The surface this nanobody covers is mostly helical, with aromatic and aliphatic side chains lying among charged ones. It belongs to an AraC family transcriptional regulator from Brevibacillus, and the sequence may represent just one domain. Every structure here is a computer model, and whether binding rises or falls is a prediction that no measurement has checked.

Target: MKPAHRVLVDCQALLRRWPSEDELEQFKGQIAFQQLLCSLFEQTRTVEEEDSAAAIERSIEYLHEHYAEELTVQQLARQANLSVRQFTRLFKRATGKSPIGYLTAYRINRSKEELLSGGELLHTISRNSGFKDTHYFNRRFKQIVGLPPKQYARFRGYDTKIVTLHYVGLRRDYAGMATGDG

Starting nanobody: DVQLVESGGGLVQPGGSLRLSCAASGRSISSYAMGWFRQAPGKAREFVVAINRGGNTDDAVSLEGRFTISRDNAKNTVYLQINSLRPEDTAVYYCASGVLASRRLSRDPAVYLYWGQGTLVTVSS

Numbering is sequential along each chain. At the start, the binder relies on CDR3: its Val99, Leu100 and Leu113 lie against the target's Ala94, Thr95, Lys97, Tyr102 and Ala105, while its Asp108 forms a salt bridge with target Arg110. Each design is built from, and compared with, the best so far, called the incumbent. Substitutions are always in the binder, and in CDR3 unless noted.

What does S102W/V111K do to the starting design?

Prediction: It is expected to be a stronger binder and becomes the incumbent. Trp102 only grazes target Glu57, as serine did, and Lys111 keeps valine's contact with target His64. The pose shifts, bringing binder Leu100 against target Glu57, but these contacts do not clearly explain the gain.

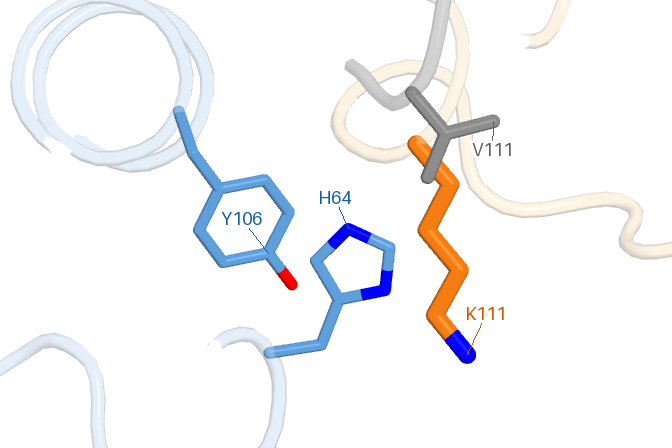
V111K beside target His64 and Tyr106, with the old side chain gray, the new one orange and target residues blue. These views use one predicted model apiece and draw its polar contacts as dashes; the description keeps to bonds found in a majority of the models.

How does L100K/K111Y compare?

Prediction: A much weaker binder is expected, and the incumbent stays. Binder Leu100 rests against target Glu57 and Ile60, and Lys111 against target His64. With both replaced, no reliable pose emerges. Lysine may suit Ile60 poorly, though the tyrosine could also be responsible.

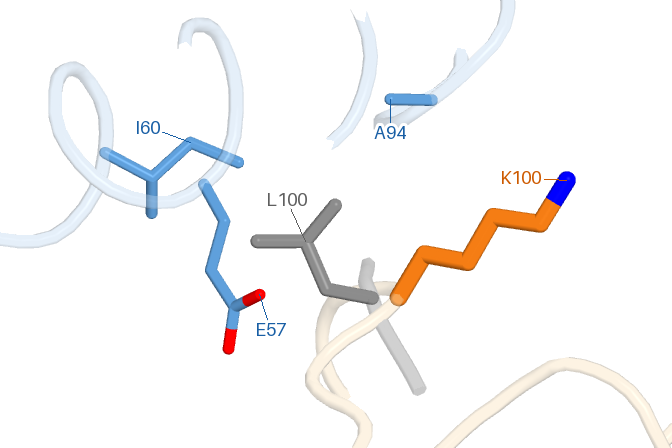
L100K with target Glu57, Ile60 and Ala94.

What happens with D108G/Y114F?

Prediction: This design is expected to bind much more weakly, and is dropped. Its position on the target is uncertain. Glycine cannot make Asp108's salt bridge to target Arg110, and phenylalanine lacks the hydroxyl of Tyr114, which lies along target Lys97 and hydrogen-bonds to the backbone of target Thr95. Either loss could matter.

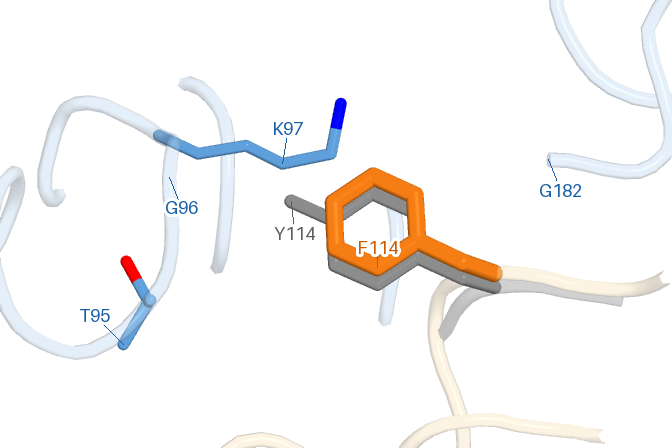
Y114F with target Thr95, Gly96 and Lys97.

What about N56R/V99F, the first of which lies in CDR2?

Prediction: The pair is expected to make a stronger binder, and both substitutions carry forward. Neither residue at binder position 56 holds a steady contact. Val99 touches target Thr95 and Tyr102, whereas Phe99 reaches target Glu57, Ile60, Ala94 and Thr95, so the ring plausibly fills this patch better. In the shifted pose, binder Arg53 and Arg104 form salt bridges with target Glu57 and Glu61, respectively. Binder Lys111 meets target Tyr106, and binder Arg45 escapes the like charge of target Lys112, although binder Leu100 leaves Glu57.

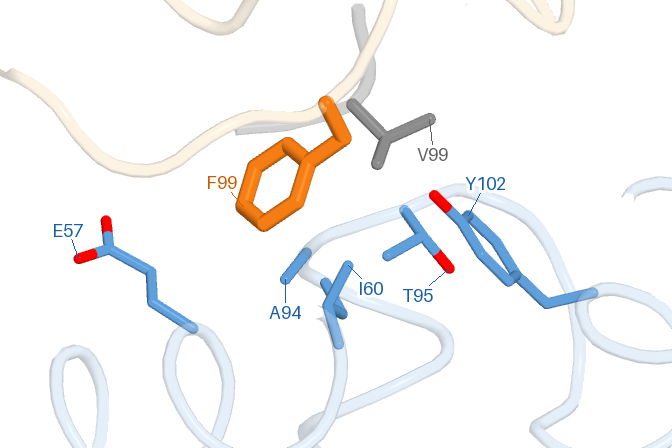
V99F among target Glu57, Ile60, Ala94, Thr95 and Tyr102.

Where does W102F/L113K lead?

Prediction: It is expected to be a far weaker binder, so the incumbent holds. No convincing pose is found. Binder Trp102 has only a glancing contact with target Glu57, whereas Leu113 nestles against target Lys97, Tyr102 and Ala105. The likelier culprit is a positive charge placed against those largely nonpolar surfaces and near another lysine.

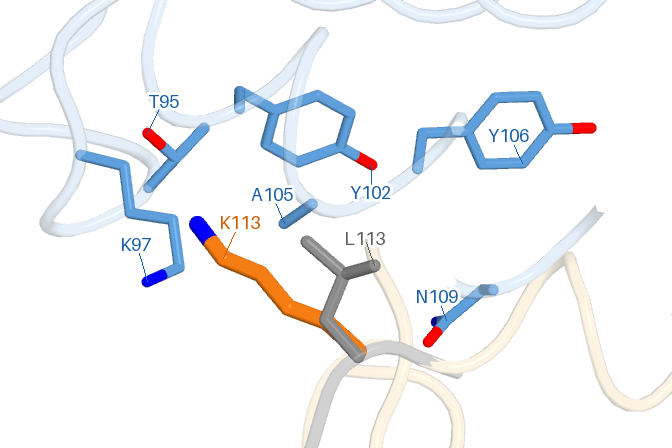
L113K laid onto the earlier design's pose, near target Lys97, Tyr102, Ala105 and Tyr106.

How does W102R/A110G fare?

Prediction: Stronger binding is expected, making this the new incumbent. Arg102, like tryptophan, just brushes target Glu57. Gly110 gives up alanine's packing against target Asn109 and Arg110 but keeps the backbone hydrogen bond to Asn109. As the pose adjusts, binder Phe99 gains target Tyr102 and binder Leu113 gains Asn109, while binder Lys111 leaves target Tyr106 and binder Tyr114 loses its bond to target Thr95. Removing the methyl may let the loop settle differently, but its effect is not isolated.

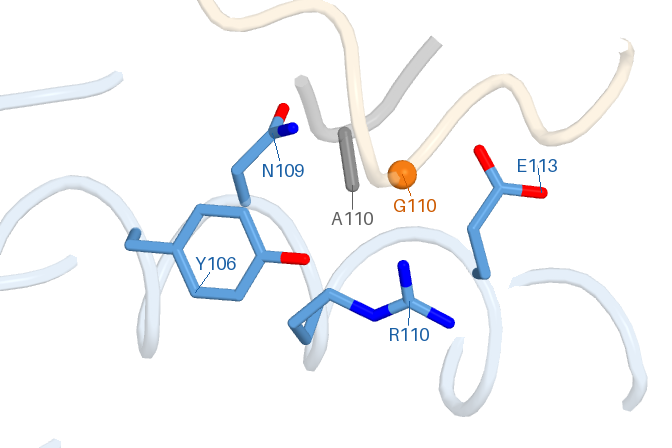
A110G beside target Tyr106, Asn109, Arg110 and Glu113.

What follows from G110A/Y112L?

Prediction: The result is expected to be a much weaker binder and is set aside. In a different pose, Ala110 contacts target Tyr106, Asn109 and Arg110 and retains its hydrogen bond. Leu112, however, scarcely reaches target Asn109, to which Tyr112 donates or accepts a bond through its backbone. Leucine has the same backbone atoms, so the loss suggests a displaced loop.

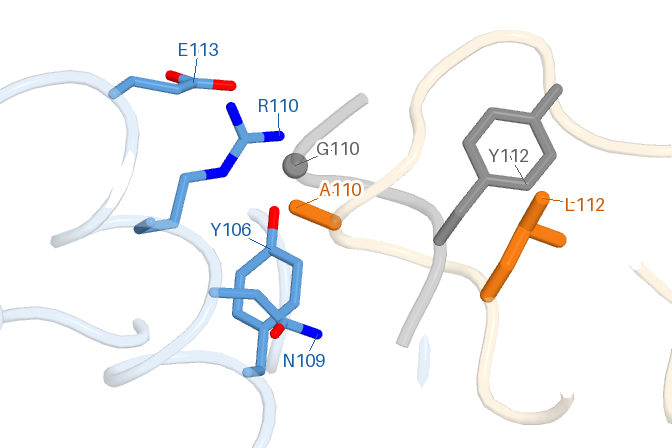
G110A/Y112L with target Tyr106, Asn109, Arg110 and Glu113.

What is the effect of F99M/L113S?

Prediction: Expect a much weaker binder, leaving the incumbent in place. Binder Phe99 sits against target Ile60, Thr95 and Tyr102, and Leu113 against target Tyr102, Tyr106 and Asn109. Flexible methionine and small, polar serine probably cover these neighboring patches less well, and the model cannot place the variant with confidence.

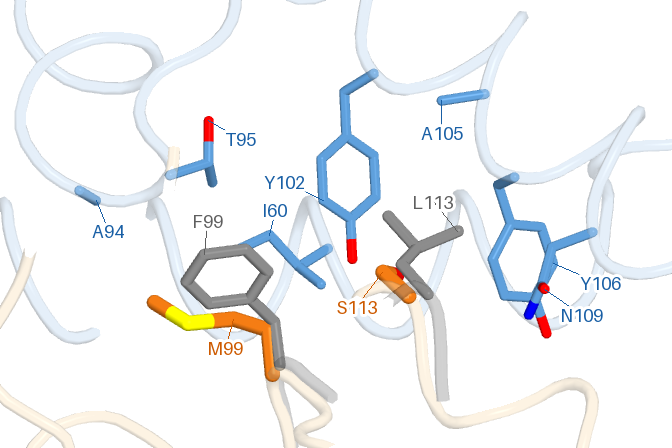
F99M/L113S among target Ile60, Thr95, Tyr102, Tyr106 and Asn109.

And R53L/F99L, which changes both CDR2 and CDR3?

Prediction: Binding is expected to be far weaker, and neither substitution is kept. Leu53 cannot reproduce arginine's salt bridge with target Glu57, and Leu99 offers less surface than the ring to target Ile60, Thr95 and Tyr102. Both may contribute to the lack of a dependable pose.

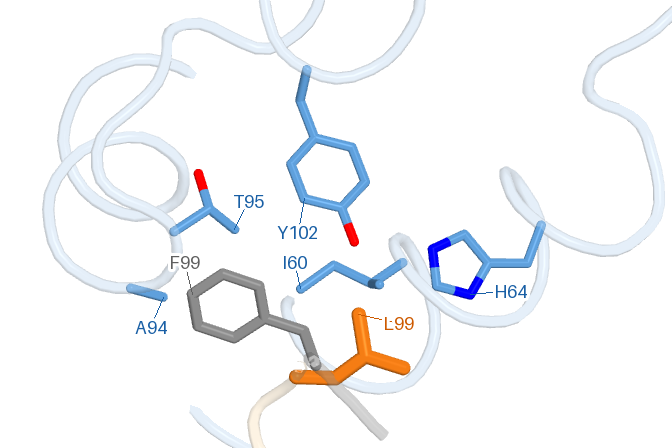
F99L with target Ile60, His64, Thr95 and Tyr102.

How does the model respond to F99Q/L113T?

Prediction: This is expected to be a much weaker binder than the incumbent, which remains. The two hydrophobic binder side chains that meet target Tyr102 both become polar, and the pose is unresolved. Burying an amide or hydroxyl without a partner costs hydration, which may be the difficulty.

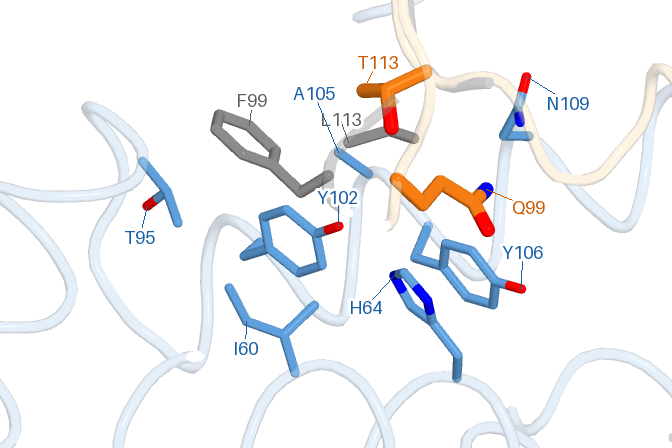
F99Q/L113T laid onto the earlier design's pose, near target Ile60, Thr95, Tyr102 and Tyr106.

What comes of P109R/L113W?

Prediction: The expectation is a far weaker binder, so the pair is discarded. Arg109 keeps proline's contact with target Glu113, adds a salt bridge to it and reaches target Gly182. Trp113 retains target Tyr102 and Tyr106 but trades Asn109 for Ala105 as the pose moves. The contacts alone do not explain the decline. Proline's rigidity may be missed, or tryptophan may be too bulky.

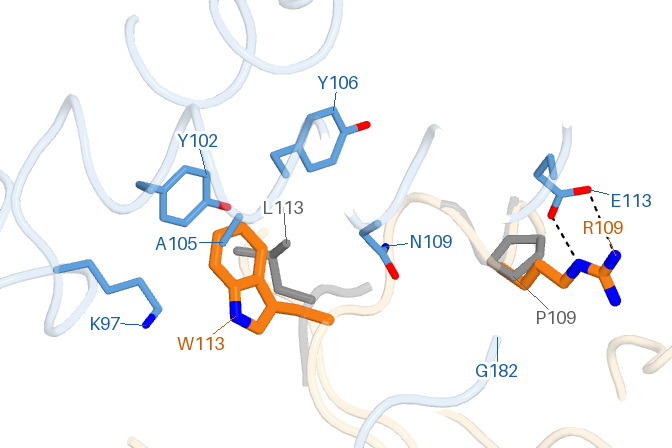
P109R/L113W with target Tyr102, Ala105, Tyr106, Asn109 and Glu113.

How does F99A/K111L measure up?

Prediction: A much weaker binder is the expected result, and the incumbent is unchanged. Alanine removes the ring that covers target Ile60, Thr95 and Tyr102. Leucine removes the charge of binder Lys111, which in the incumbent pairs with target Glu65. No trustworthy pose remains, and the two effects cannot be separated.

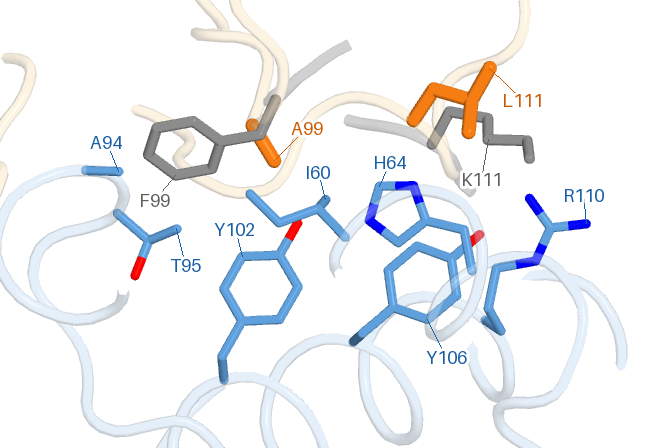
F99A/K111L near target Ile60, His64, Tyr102 and Tyr106.

What does F99L/L113R bring?

Prediction: It is expected to bind far more weakly and is not adopted. Leu99 is smaller than the ring it replaces beside target Ile60, while Arg113 brings charge to leucine's site on target Tyr102 and Tyr106. As with the earlier lysine at binder position 113, the model settles on no clear arrangement.

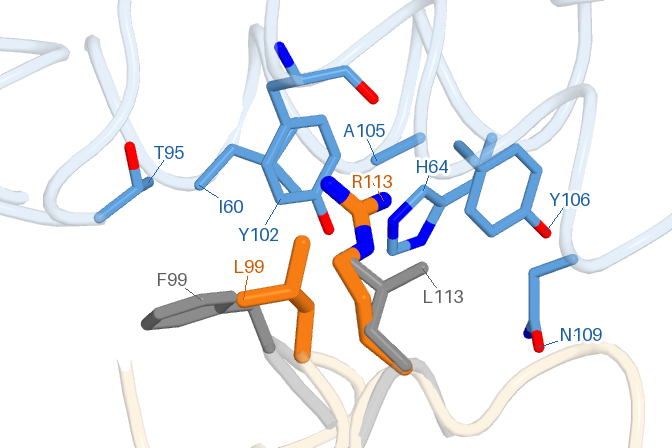
F99L/L113R laid onto the earlier design's pose, near target Ile60, Tyr102, Tyr106 and Asn109.

What changes with P109D/K111F?

Prediction: The incumbent stays, since this is expected to be a much weaker binder. Asp109 loses proline's contact with target Glu113, perhaps through charge repulsion. Phe111 touches target Tyr106 but forfeits the salt bridge to target Glu65. The shifted pose also breaks hydrogen bonds from binder Arg27 to target Ala94 and from binder Gly110 to target Asn109.

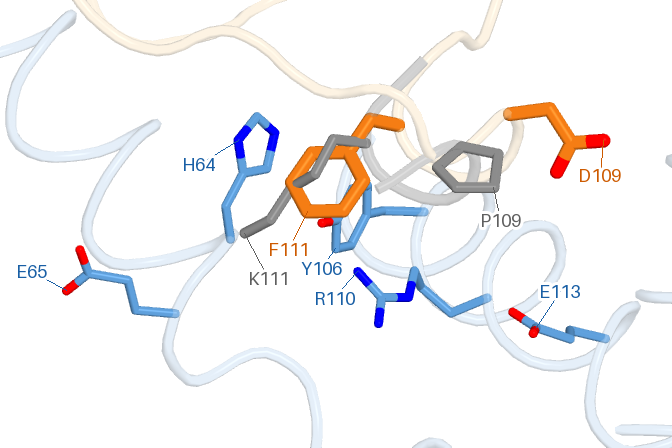
P109D/K111F with target His64, Glu65, Tyr106 and Glu113.

Where does F99I/G110A stand?

Prediction: It is expected to be a weaker binder, though by less than the preceding designs, and is not kept. Ile99 holds target Ile60 and Thr95 but misses Tyr102. Ala110 keeps its hydrogen bond and adds packing against target Tyr106, Asn109 and Arg110. The pose shifts: binder Leu113 trades target Asn109 for Lys97, and binder Asp1 loses its salt bridge to Lys97. New contacts, from binder Val92 to target Tyr158 and binder Tyr114 to target Thr95, apparently do not compensate.

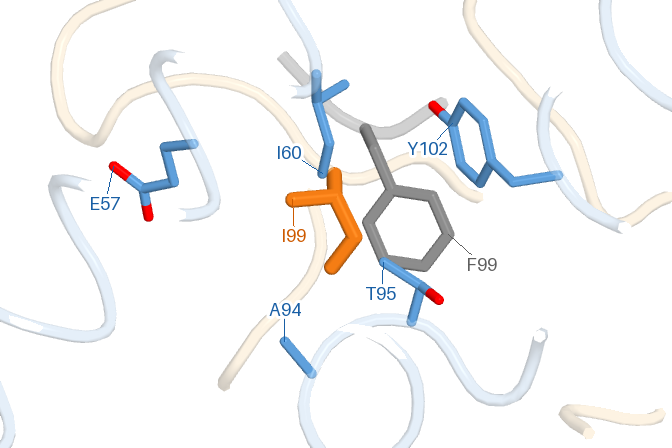
F99I among target Ile60, Ala94, Thr95 and Tyr102.

What happens under R104Q/D108K?

Prediction: A far weaker binder is expected, and the incumbent stands. Gln104 has no steady contact where arginine pairs with target Glu61. Lys108 reverses the charge that pairs with target Arg110 and only skims target Glu113. Losing both salt bridges probably outweighs the framework contacts gained, in the shifted pose, with target Gly157 and Tyr158.

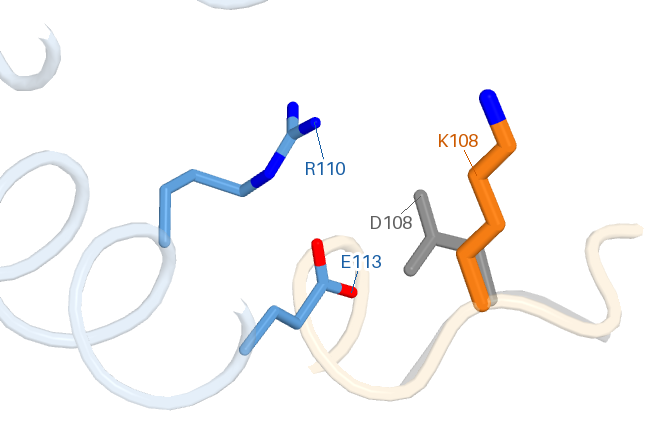
D108K with target Arg110 and Glu113.

The best design overall is the one produced by W102R/A110G. It carries N56R/V99F/S102R/A110G/V111K relative to the start, is expected to be a much stronger binder, and has a confidently modelled interface.

Final nanobody: DVQLVESGGGLVQPGGSLRLSCAASGRSISSYAMGWFRQAPGKAREFVVAINRGGRTDDAVSLEGRFTISRDNAKNTVYLQINSLRPEDTAVYYCASGFLARRRLSRDPGKYLYWGQGTLVTVSS

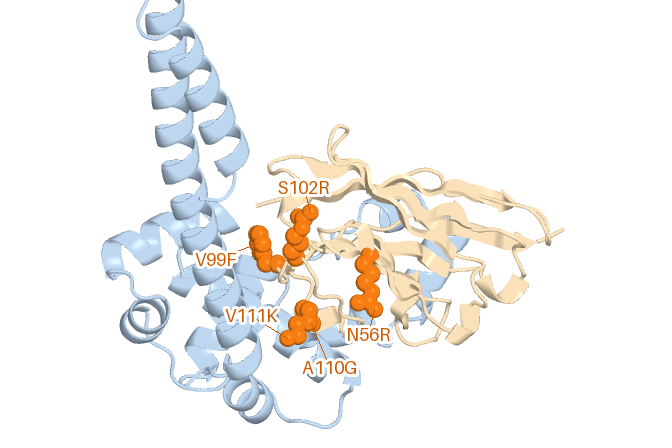
The whole final complex, with the target pale blue, the binder pale orange and side chains that differ from the start as orange spheres.

For this target, the predictions favor a hydrophobic center: phenylalanine at binder position 99 against target Ile60, Thr95 and Tyr102, and leucine at 113 against target Tyr102, Tyr106 and Asn109. Beside it, they favor binder Pro109, Gly110 and Tyr112, with the backbones of the last two bonded to target Asn109, and binder Tyr114 along target Lys97.

Around the center, they favor complementary charges. Binder Arg53, Arg104, Lys111 and Arg45 meet target Glu57, Glu61, Glu65 and Glu113, respectively, while binder Asp108 and Asp1 meet target Arg110 and Lys97. The predictions argue against smaller or polar residues at binder position 99, polar, charged or oversized ones at 113, and removing or reversing the paired charges. Because substitutions always come in pairs here, each single-position preference remains an inference.